# Side-chain changes in a minibinder against a DNA starvation/stationary phase protection protein

The target was the DNA starvation/stationary phase protection protein from Pseudomonadota.

Target sequence: MSKKLVVEALKSVLADSYALYIKTQNYHWNVEGPSFNSLHLLFETQYTDLATAIDTVAELIRGLGEKAPGTFDAYNKLTTIKKGDENTPANKMVKELTEDQEKIIKTLQKALTAAQKAGDEVVAGFMIERQTAHRKAAWMLKSSI

Starting minibinder sequence: GLTAKEALEEFADQYAEKYNAELGEKILKMFKKVEDYDLDEFIEILYGGLMQIDDPDDVEYFLDLMEEFLEEWEERRRR

Modelled complex:
Amino acid sequence: MSKKLVVEALKSVLADSYALYIKTQNYHWNVEGPSFNSLHLLFETQYTDLATAIDTVAELIRGLGEKAPGTFDAYNKLTTIKKGDENTPANKMVKELTEDQEKIIKTLQKALTAAQKAGDEVVAGFMIERQTAHRKAAWMLKSSI
Amino acid sequence: GLTAKEALEEFADQYAEKYNAELGEKILKMFKKVEDYDLDEFIEILYGGLMQIDDPDDVEYFLDLMEEFLEEWEERRRR
């Protein structure tokens, strides 16, 4: 029973992670302005970290005996992250991504709580690792405004 | 007190008013006709509701209620 709640939590983490990956990569391609170079590199660093995390989350779902969702439709249904607009000005890109980092931290907190209640220390540990990474990402973004 | 079902229904009323009326009503409807839903559908809808809660104490409370109700669900189906 608790295992099914942990799986559902991980699906939400996966969806938010993929949505944020796509959005950050979109903004990596399309950012313009006097801060182009620094933002271009910062966004690349952040979506590259997400790519590795996505694989680990999906494999945690598989290790719990369930199929990992793997379609655009599944992610769009589950994600709390709003899609990006490639025409967004650079300062607003940074503000949106900062807010999105804070959203996924909340998604991760719910997953951490579910894993702790289930006694799943492996999932809980990775949720904490992701919270650490996303807190740093949010700080880096806030400092770029 | 309240049974797990009654506690979830009371929380769903508060949820509908505070967060999302449409999803809150769906959750309430689900409890009135619980035999109409399979377990996976039930978990998906409830966790979707959890995702809209901002207060971490409410998140923990809702998770506790979900877990307790799901245990009651399994116990009923074993009979």
């Amino acid at each position: 029973m608790s295992k099914k709640l942990v799986v559902e939590a991980l699906k939400s983490v996966l969806a938010d992670s993929y949505a944020l990956y796509i959005k950050t990569q979109n903004y990596h391609w399309n950012v313009e302005g006097p801060s182009f170079n620094s933002l271009h590199l910062l966004f690349e660093t952040q979506y590259t970290d997400l790519a590795t995390a996505i694989d680990t989350v999906a494999e945690l779902i598989r290790g719990l005996g369930e199929k990992a969702p793997g379609t655009f439709d599944a992610y769009n249904k589950l994600t709390t992250i709003k899609k990006g607009d490639e025409n967004t000005p650079a300062n607003k890109m940074v503000k949106e991504l900062t807010e999105d980092q804070e959203k996924i931290i909340k998604t991760l907190q719910k997953a951490l709580t579910a894993a702790q209640k289930a006694g799943d220390e492996v999932v809980a540990g990775f949720m904490i690792e992701r919270q650490t990474a996303h807190r740093k990402a949010a700080w880096m973004l806030k400092s770029s405004i | 007190g309240l049974t797990a079902k009654e506690a979830l229904e009371e929380f769903a009323d508060q949820y509908a008013e505070k967060y999302n009326a449409e999803l809150g009503e769906k959750i309430l409807k689900m409890f009135k006709k619980v035999e109409d839903y399979d377990l996976d559908e039930f978990i998906e809808i409830l966790y979707g509701g959890l995702m809209q809660i901002d207060d971490p104490d409410d998140v923990e409370y809702f998770l506790d209620l979900m877990e307790e109700f799901l245990e009651e669900w399994e116990e009923r189906r074993r009979r």

All structures and binding outcomes described here were predicted by computation, and none was measured.

## Variant 1: I43V and L63K

The binder changes I43V and L63K were predicted to impair binding severely relative to the reference (the best design so far, here the starting one). In the binder, Ile43 of helix 3 had rested against target Lys4 and Glu8, and Leu63 of helix 4 against target Thr113, Ala114 and Lys117. The variant could not be placed reliably on the target. A positive charge beside target Lys117 was a plausible cause, although the shorter valine may have contributed.

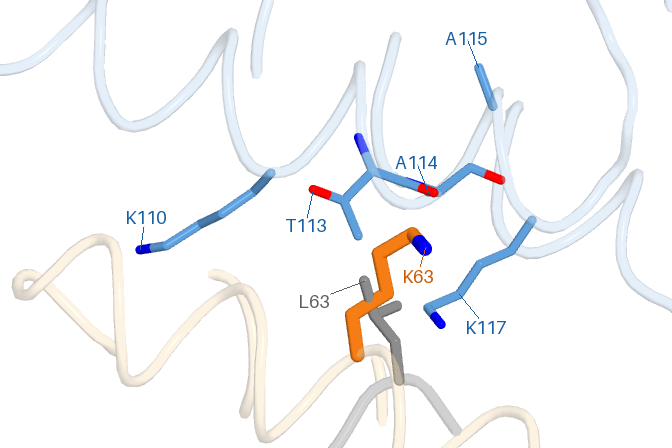
L63K laid onto the reference pose near target Thr113, Ala114 and Lys117, with the old side chain gray, the new one orange and target residues blue. The close-ups each come from a single predicted structure, whose polar contacts are dashed; only those that persist from model to model count as bonds in the text.

## Variant 2: D40Q, E44L and L63Y

Combining D40Q, E44L and L63Y gave a large predicted loss. Binder Asp40 and Glu44, both in helix 3, had formed salt bridges with target Lys4 and Lys77, respectively, which neutral replacements could not keep. Tyrosine may also have been too bulky for the leucine's place, but no dependable complex emerged to check this.

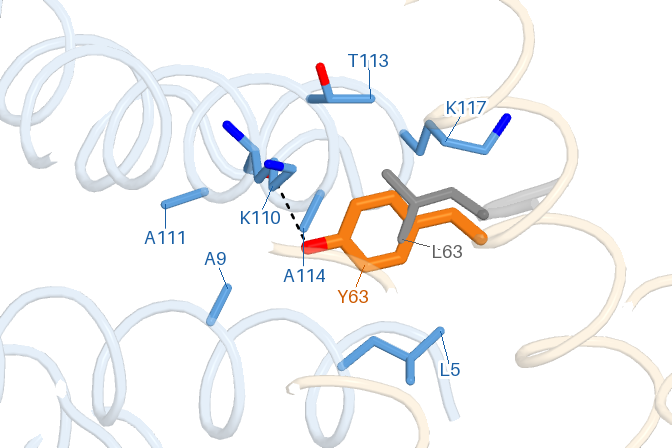
L63Y with target residues including Thr113, Ala114 and Lys117.

## Variant 3: D40E, L50F and L63E

With D40E, L50F and L63E, the design ranked far lower, and its position on the target was uncertain. Binder position 40 kept its charge, while Leu50 in helix 3, whose backbone had hydrogen-bonded to target Lys110, gave way to a rigid ring. Glutamate at binder position 63 may have been costly because a carboxylate must shed water to pack as leucine does.

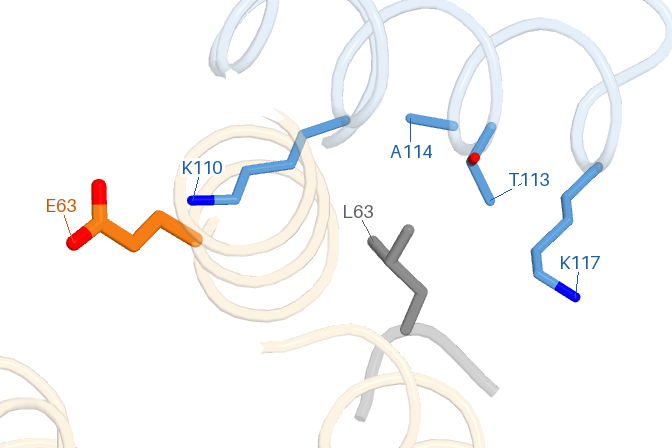
L63E superimposed on the reference pose beside target Lys110, Thr113, Ala114 and Lys117.

## Variant 4: I43W, V59E and E60W

Together, I43W, V59E and E60W were expected to hurt badly. In binder helix 4, Val59 had leaned on target Lys110, and Glu60 had paired with target Lys117. The changes removed that salt bridge, charged a nonpolar contact and added two large rings. With no convincing bound arrangement, these possible costs could not be separated.

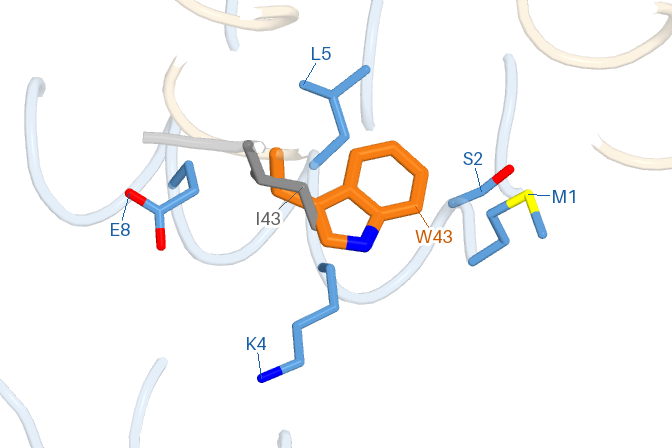
I43W alongside target Met1, Ser2, Lys4, Leu5 and Glu8.

## Variant 5: E44A and E74D

The pair E44A and E74D was predicted to improve binding, and this variant became the reference. Binder Glu44 had bridged to target Lys77 but also sat near the negatively charged target Glu8, which the new alanine only grazed. In binder helix 4, Glu74 had touched target Met1, whereas Asp74 made no lasting contact in this model. Relief of charge repulsion may have outweighed the lost bridge, though neither change was tested alone.

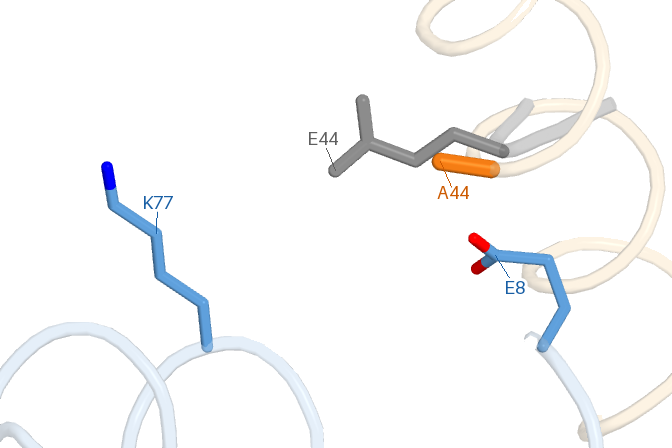
E44A with target Glu8 and Lys77.

## Variant 6: Y47D and E60K

Introducing Y47D and E60K produced a steep predicted loss, with no trustworthy placement. Binder Tyr47, in helix 3, had covered target Glu8 and Ala9. Aspartate gave up that broad surface and probably brought negative charge toward Glu8, while binder Lys60 would have faced target Lys117. Either pairing of like charges could have been unfavorable.

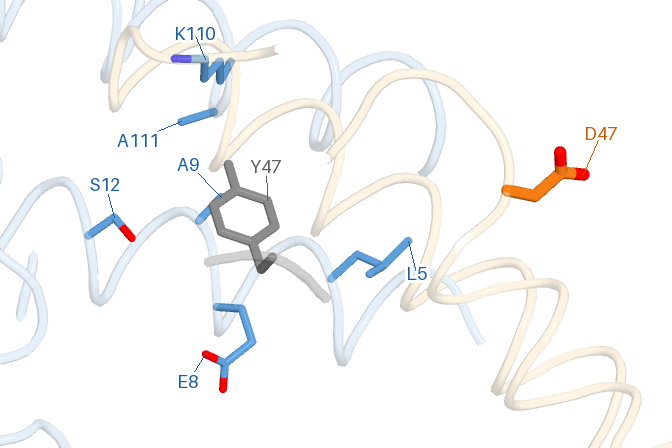
Y47D laid onto the reference pose near target Glu8, Ala9 and Ser12.

## Variant 7: Y47I and M51Y

The variant carrying Y47I and M51Y ranked much lower than the reference. Binder Met51, one helical turn from Tyr47, had fitted against target Ser12 and Thr107, with its backbone hydrogen-bonded to target Lys110. No reliable complex was found. Exchanging a flat ring for a branched chain, and a flexible chain for a ring, may have spoiled the fit despite conserving charge.

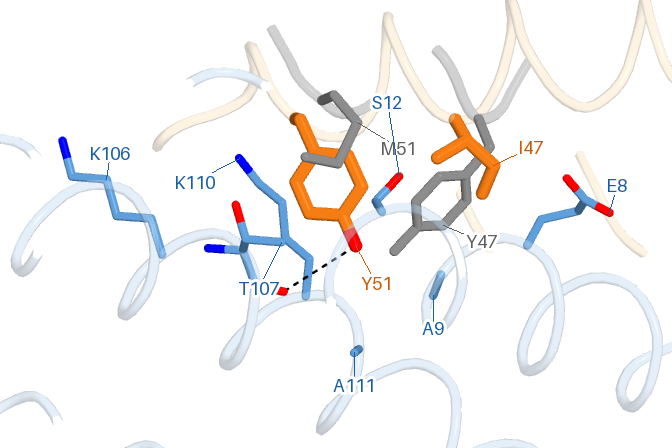
M51Y and Y47I with target residues including Glu8, Ala9, Ser12 and Thr107.

## Variant 8: E60Y and L63D

E60Y with L63D was predicted to impair binding greatly, leaving the binder's placement unresolved. Both original side chains had lain against target Lys117. Tyrosine could not preserve the salt bridge, and aspartate offered little nonpolar surface to target Thr113 and Ala114. An acid near a lysine apparently did not make up for these losses.

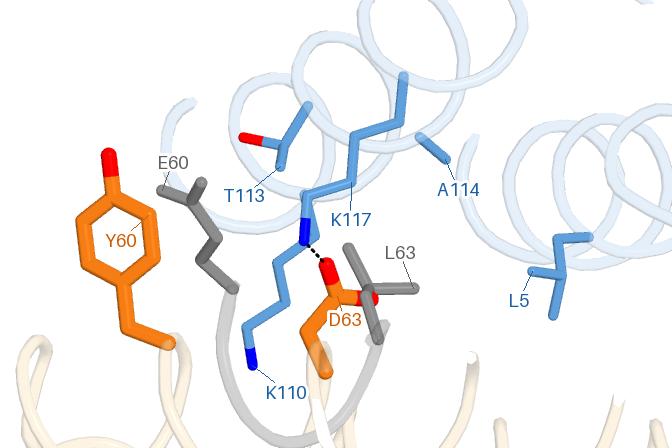
L63D and E60Y near target Thr113, Ala114 and Lys117.

## Variant 9: I43A and E60S

I43A and E60S brought a predicted gain and were carried forward into the new reference. Binder Ala43 only brushed target Lys4, Leu5 and Glu8, and Ser60 replaced the salt bridge to target Lys117 with a hydrogen bond. Elsewhere, binder Glu67 in helix 4 gained packing against target Met1 and Ser2 and a hydrogen bond to the Ser2 backbone. The smaller side chains may have let the helices settle more favorably.

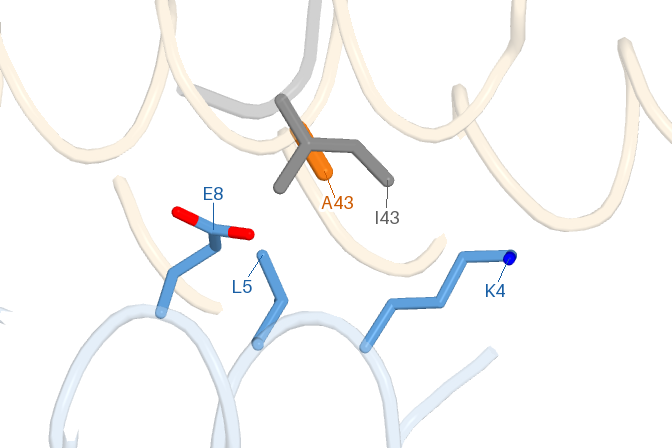
I43A beside target Lys4, Leu5 and Glu8.

## Variant 10: L50T and E71D

Making L50T and E71D was expected to hurt considerably. In the reference, binder Leu50 had only light contact with target Lys110, and Glu71 in helix 4 lay against target Met1. These modest contacts did not explain why the variant lacked a credible bound position. Both replacements favor helices less than the originals, which may have mattered.

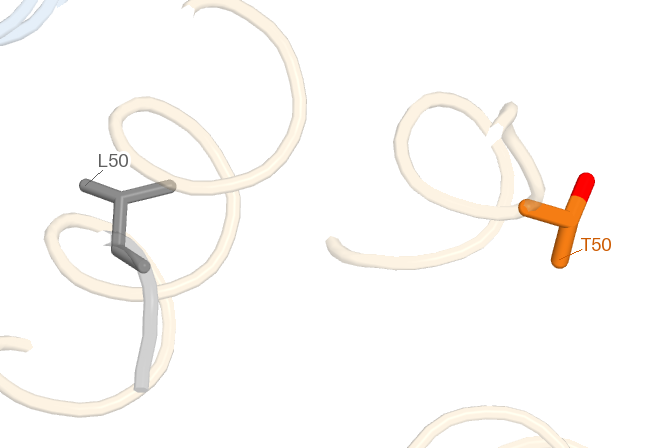
L50T overlaid on the reference pose, with no target residue near enough to draw.

## Variant 11: Y47M, I53E and M66L

A design with Y47M, I53E and M66L ranked far lower and could not be positioned with confidence. Binder Tyr47 had contacted target Glu8 and Ala9, and Met66 in helix 4 had met target Leu5. Binder Ile53, in the loop between helices 3 and 4, had hydrogen-bonded to target Lys110 through its backbone. Glutamate has the same backbone atoms, so any harm there may have come from reshaping the loop.

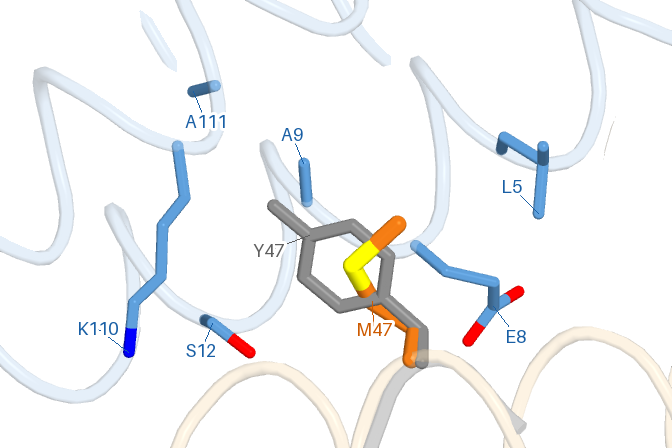
Y47M with target residues including Leu5, Glu8 and Ala9.

## Variant 12: E67K and D74E

E67K and the reversal D74E led to a large predicted loss. Binder Glu67 had hydrogen-bonded to both the side chain and the backbone of target Ser2, whereas Lys67 merely skimmed target Met1, Leu5 and Lys117. Binder Asp74 touched target Met1 in the current reference, but Glu74 held no steady contact. A lysine side chain cannot accept hydrogen bonds as a carboxylate does, which likely accounted for part of the loss.

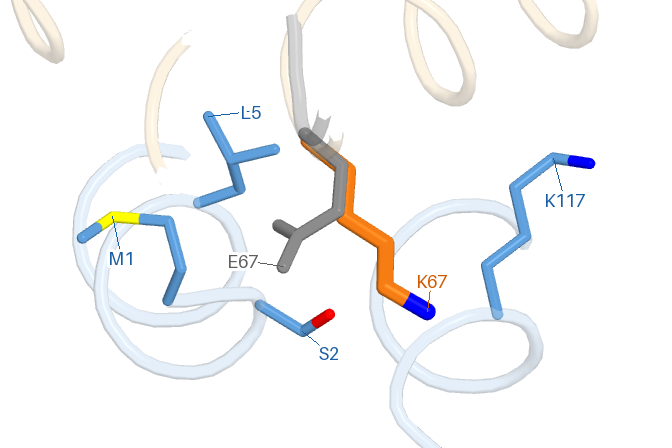
E67K with target Met1, Ser2, Leu5 and Lys117.

## Variant 13: I53K and E67K

Pairing I53K with E67K was predicted to impair binding sharply, and no well-defined complex resulted. The binder again lost the carboxylate that had engaged target Ser2. Its loop also acquired a positive charge close to target Lys110, a possible further penalty.

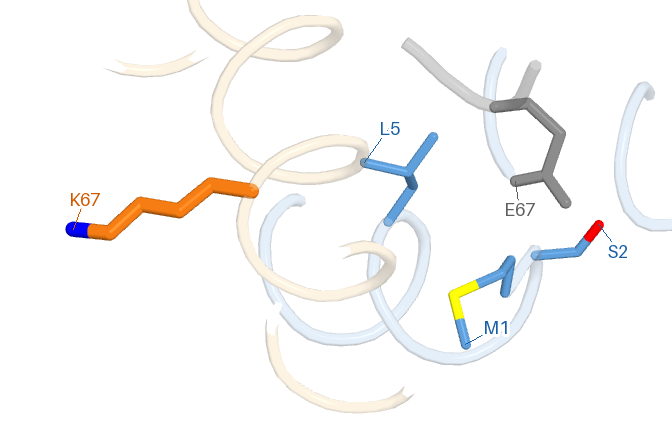
E67K placed onto the reference pose beside target Met1, Ser2 and Leu5.

## Variant 14: M66H, E67Y and L70F

The helix 4 changes M66H, E67Y and L70F ranked much lower as a set. Binder His66 and Phe70 still contacted target Leu5, but binder positions 70, 71 and 74 all lost target Met1. Binder Tyr67 spread across target Ser2, Leu5, Lys117 and Ala118 and hydrogen-bonded to the backbone of target Ala114 instead of to Ser2. The wider reach apparently did not repay what was lost at the target's N-terminus.

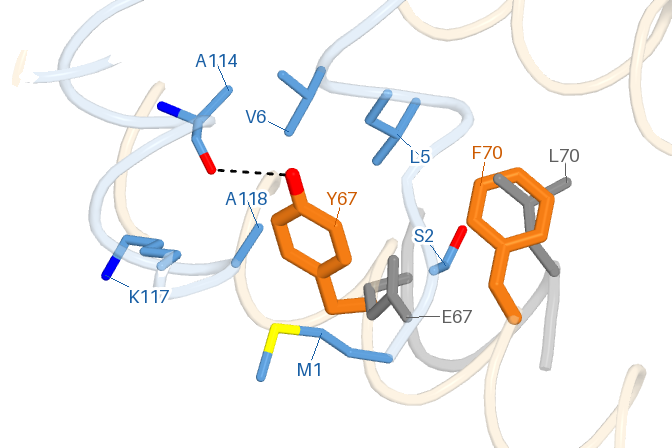
E67Y and L70F with target residues including Met1, Ser2, Leu5 and Ala114.

## Variant 15: P56E, D58L and E67D

P56E, D58L and E67D, all in helix 4, were together expected to help, and the variant became the reference. Binder Asp67 kept the hydrogen bonds to target Ser2 with a shorter side chain. Binder Glu56 reached target Gln109, where proline had made no steady contact, while position 58 had none before or after. Binder Asp54, in the loop, gained a salt bridge with target Lys106, and Met51 lost its backbone bond to target Lys110. The benefit could have come from the new contacts, a less flexible acid at binder position 67, or both.

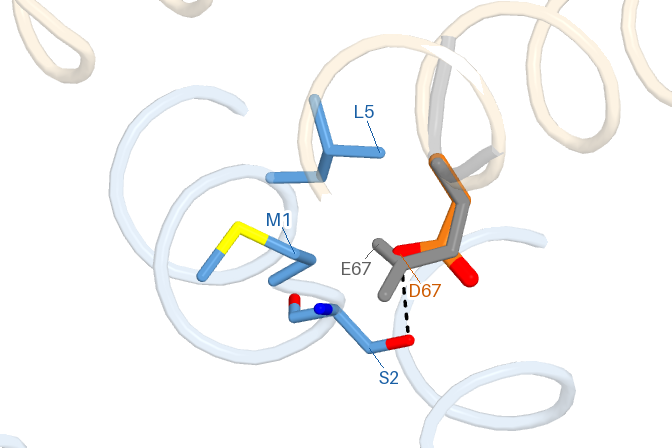
E67D beside target Met1, Ser2 and Leu5.

## Variant 16: V59K and E71F

For V59K with E71F, the predicted loss was large and the bound arrangement uncertain. Binder Val59 had rested against target Lys110, so lysine there probably brought like charges together. Binder Glu71 no longer had a stable target contact, leaving the effect of phenylalanine hard to judge.

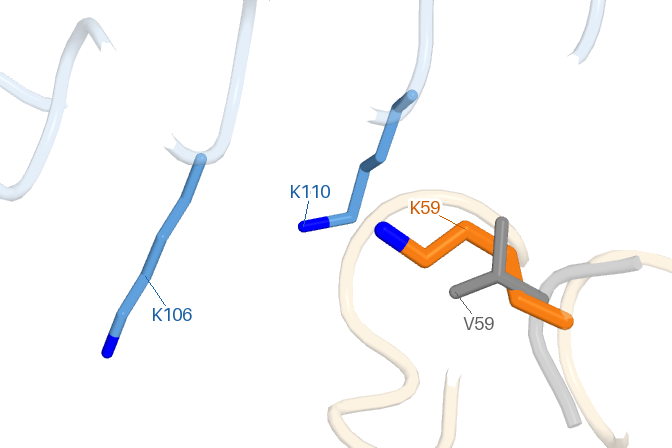
V59K superimposed on the reference pose near target Lys106 and Lys110.

## Variant 17: D40G, Y47P and L50I

The combination of D40G, Y47P and L50I was predicted to impair binding heavily. It removed the binder's salt bridge to target Lys4 and its ring over target Glu8 and Ala9, and reshaped the side chain against target Lys110. No reliable placement was obtained. Glycine and proline both tend to destabilize helices, so binder helix 3 itself may have suffered.

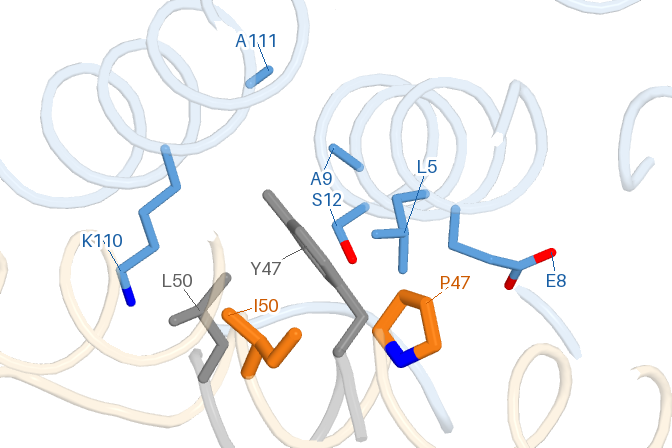
Y47P and L50I with target residues including Glu8, Ala9 and Lys110.

## Variant 18: K26L and Y47M

With K26L and Y47M, the design ranked lower, and the reference was kept. Binder position 26, in helix 2, had no steady target contact in either form. Binder Met47 retained target Glu8 and Ala9 and added Leu5. Binder Met51 also gained target Ala9 and Lys110, and binder Glu56 formed a salt bridge with that lysine. These added contacts did not explain the decline, though methionine may have been a poorer fit than the flat ring.

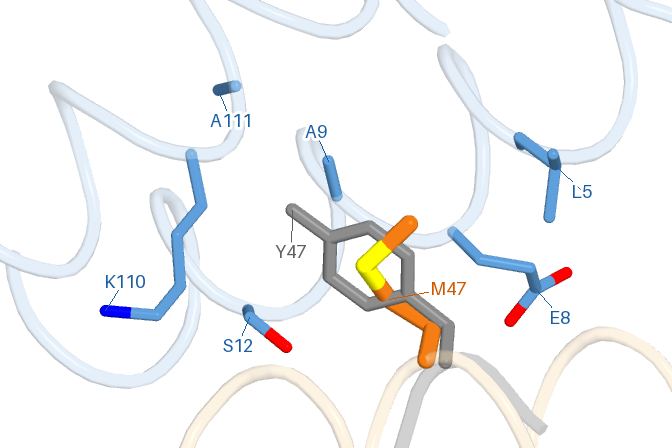
Y47M near target Leu5, Glu8, Ala9 and Ser12.

## The final design

The best design overall was variant 15, which ranked far higher than the start and had a confidently predicted interface. It carried I43A, E44A, P56E, D58L, E60S, E67D and E74D.

Final sequence: GLTAKEALEEFADQYAEKYNAELGEKILKMFKKVEDYDLDEFAAILYGGLMQIDDEDLVSYFLDLMDEFLEEWDERRRR

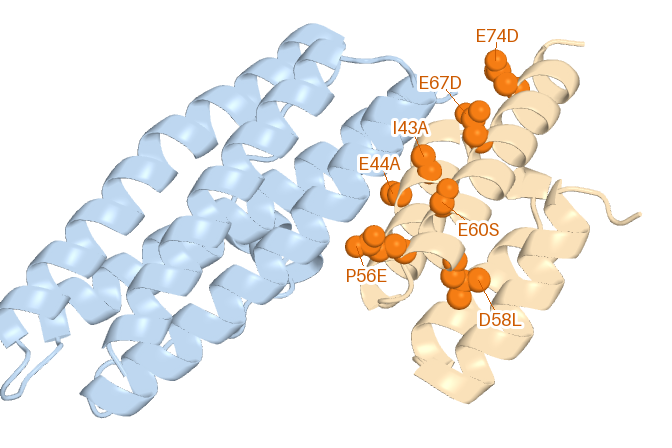
The whole final complex, with the target pale blue, the binder pale orange and side chains that differ from the start as orange spheres.

## What this target wants from a binder

The predictions favored uncharged packing residues along binder helices 3 and 4. Binder Tyr47 covered target Glu8 and Ala9, Met51 met target Ser12, Thr80 and Thr107, and Leu63 lay against target Thr113, Ala114 and Lys117. Binder Leu50 and Val59 contacted target Lys110, Met66 and Leu70 shared target Leu5, and Leu39 rested on target Lys4.

Around these, the predictions favored well-matched polar groups. An acid at binder position 67 hydrogen-bonded to target Ser2, and binder Asp40, Asp54 and Asp64 paired with target Lys4, Lys106 and Lys117, respectively. The backbone of binder Ile53 engaged target Lys110. Small residues suited binder positions 43, 44 and 60, even at the price of salt bridges.

The predictions disfavored variants with charged or aromatic replacements for binder Leu63, charges at positions 53 or 59, lysine or tyrosine at 67, or any tested replacement for Tyr47 or Leu50. Because every variant combined changes, these preferences remain inferences about individual positions. Overall, the predictions favored keeping the nonpolar contacts, trimming selected side chains around them and retaining a carboxylate at target Ser2.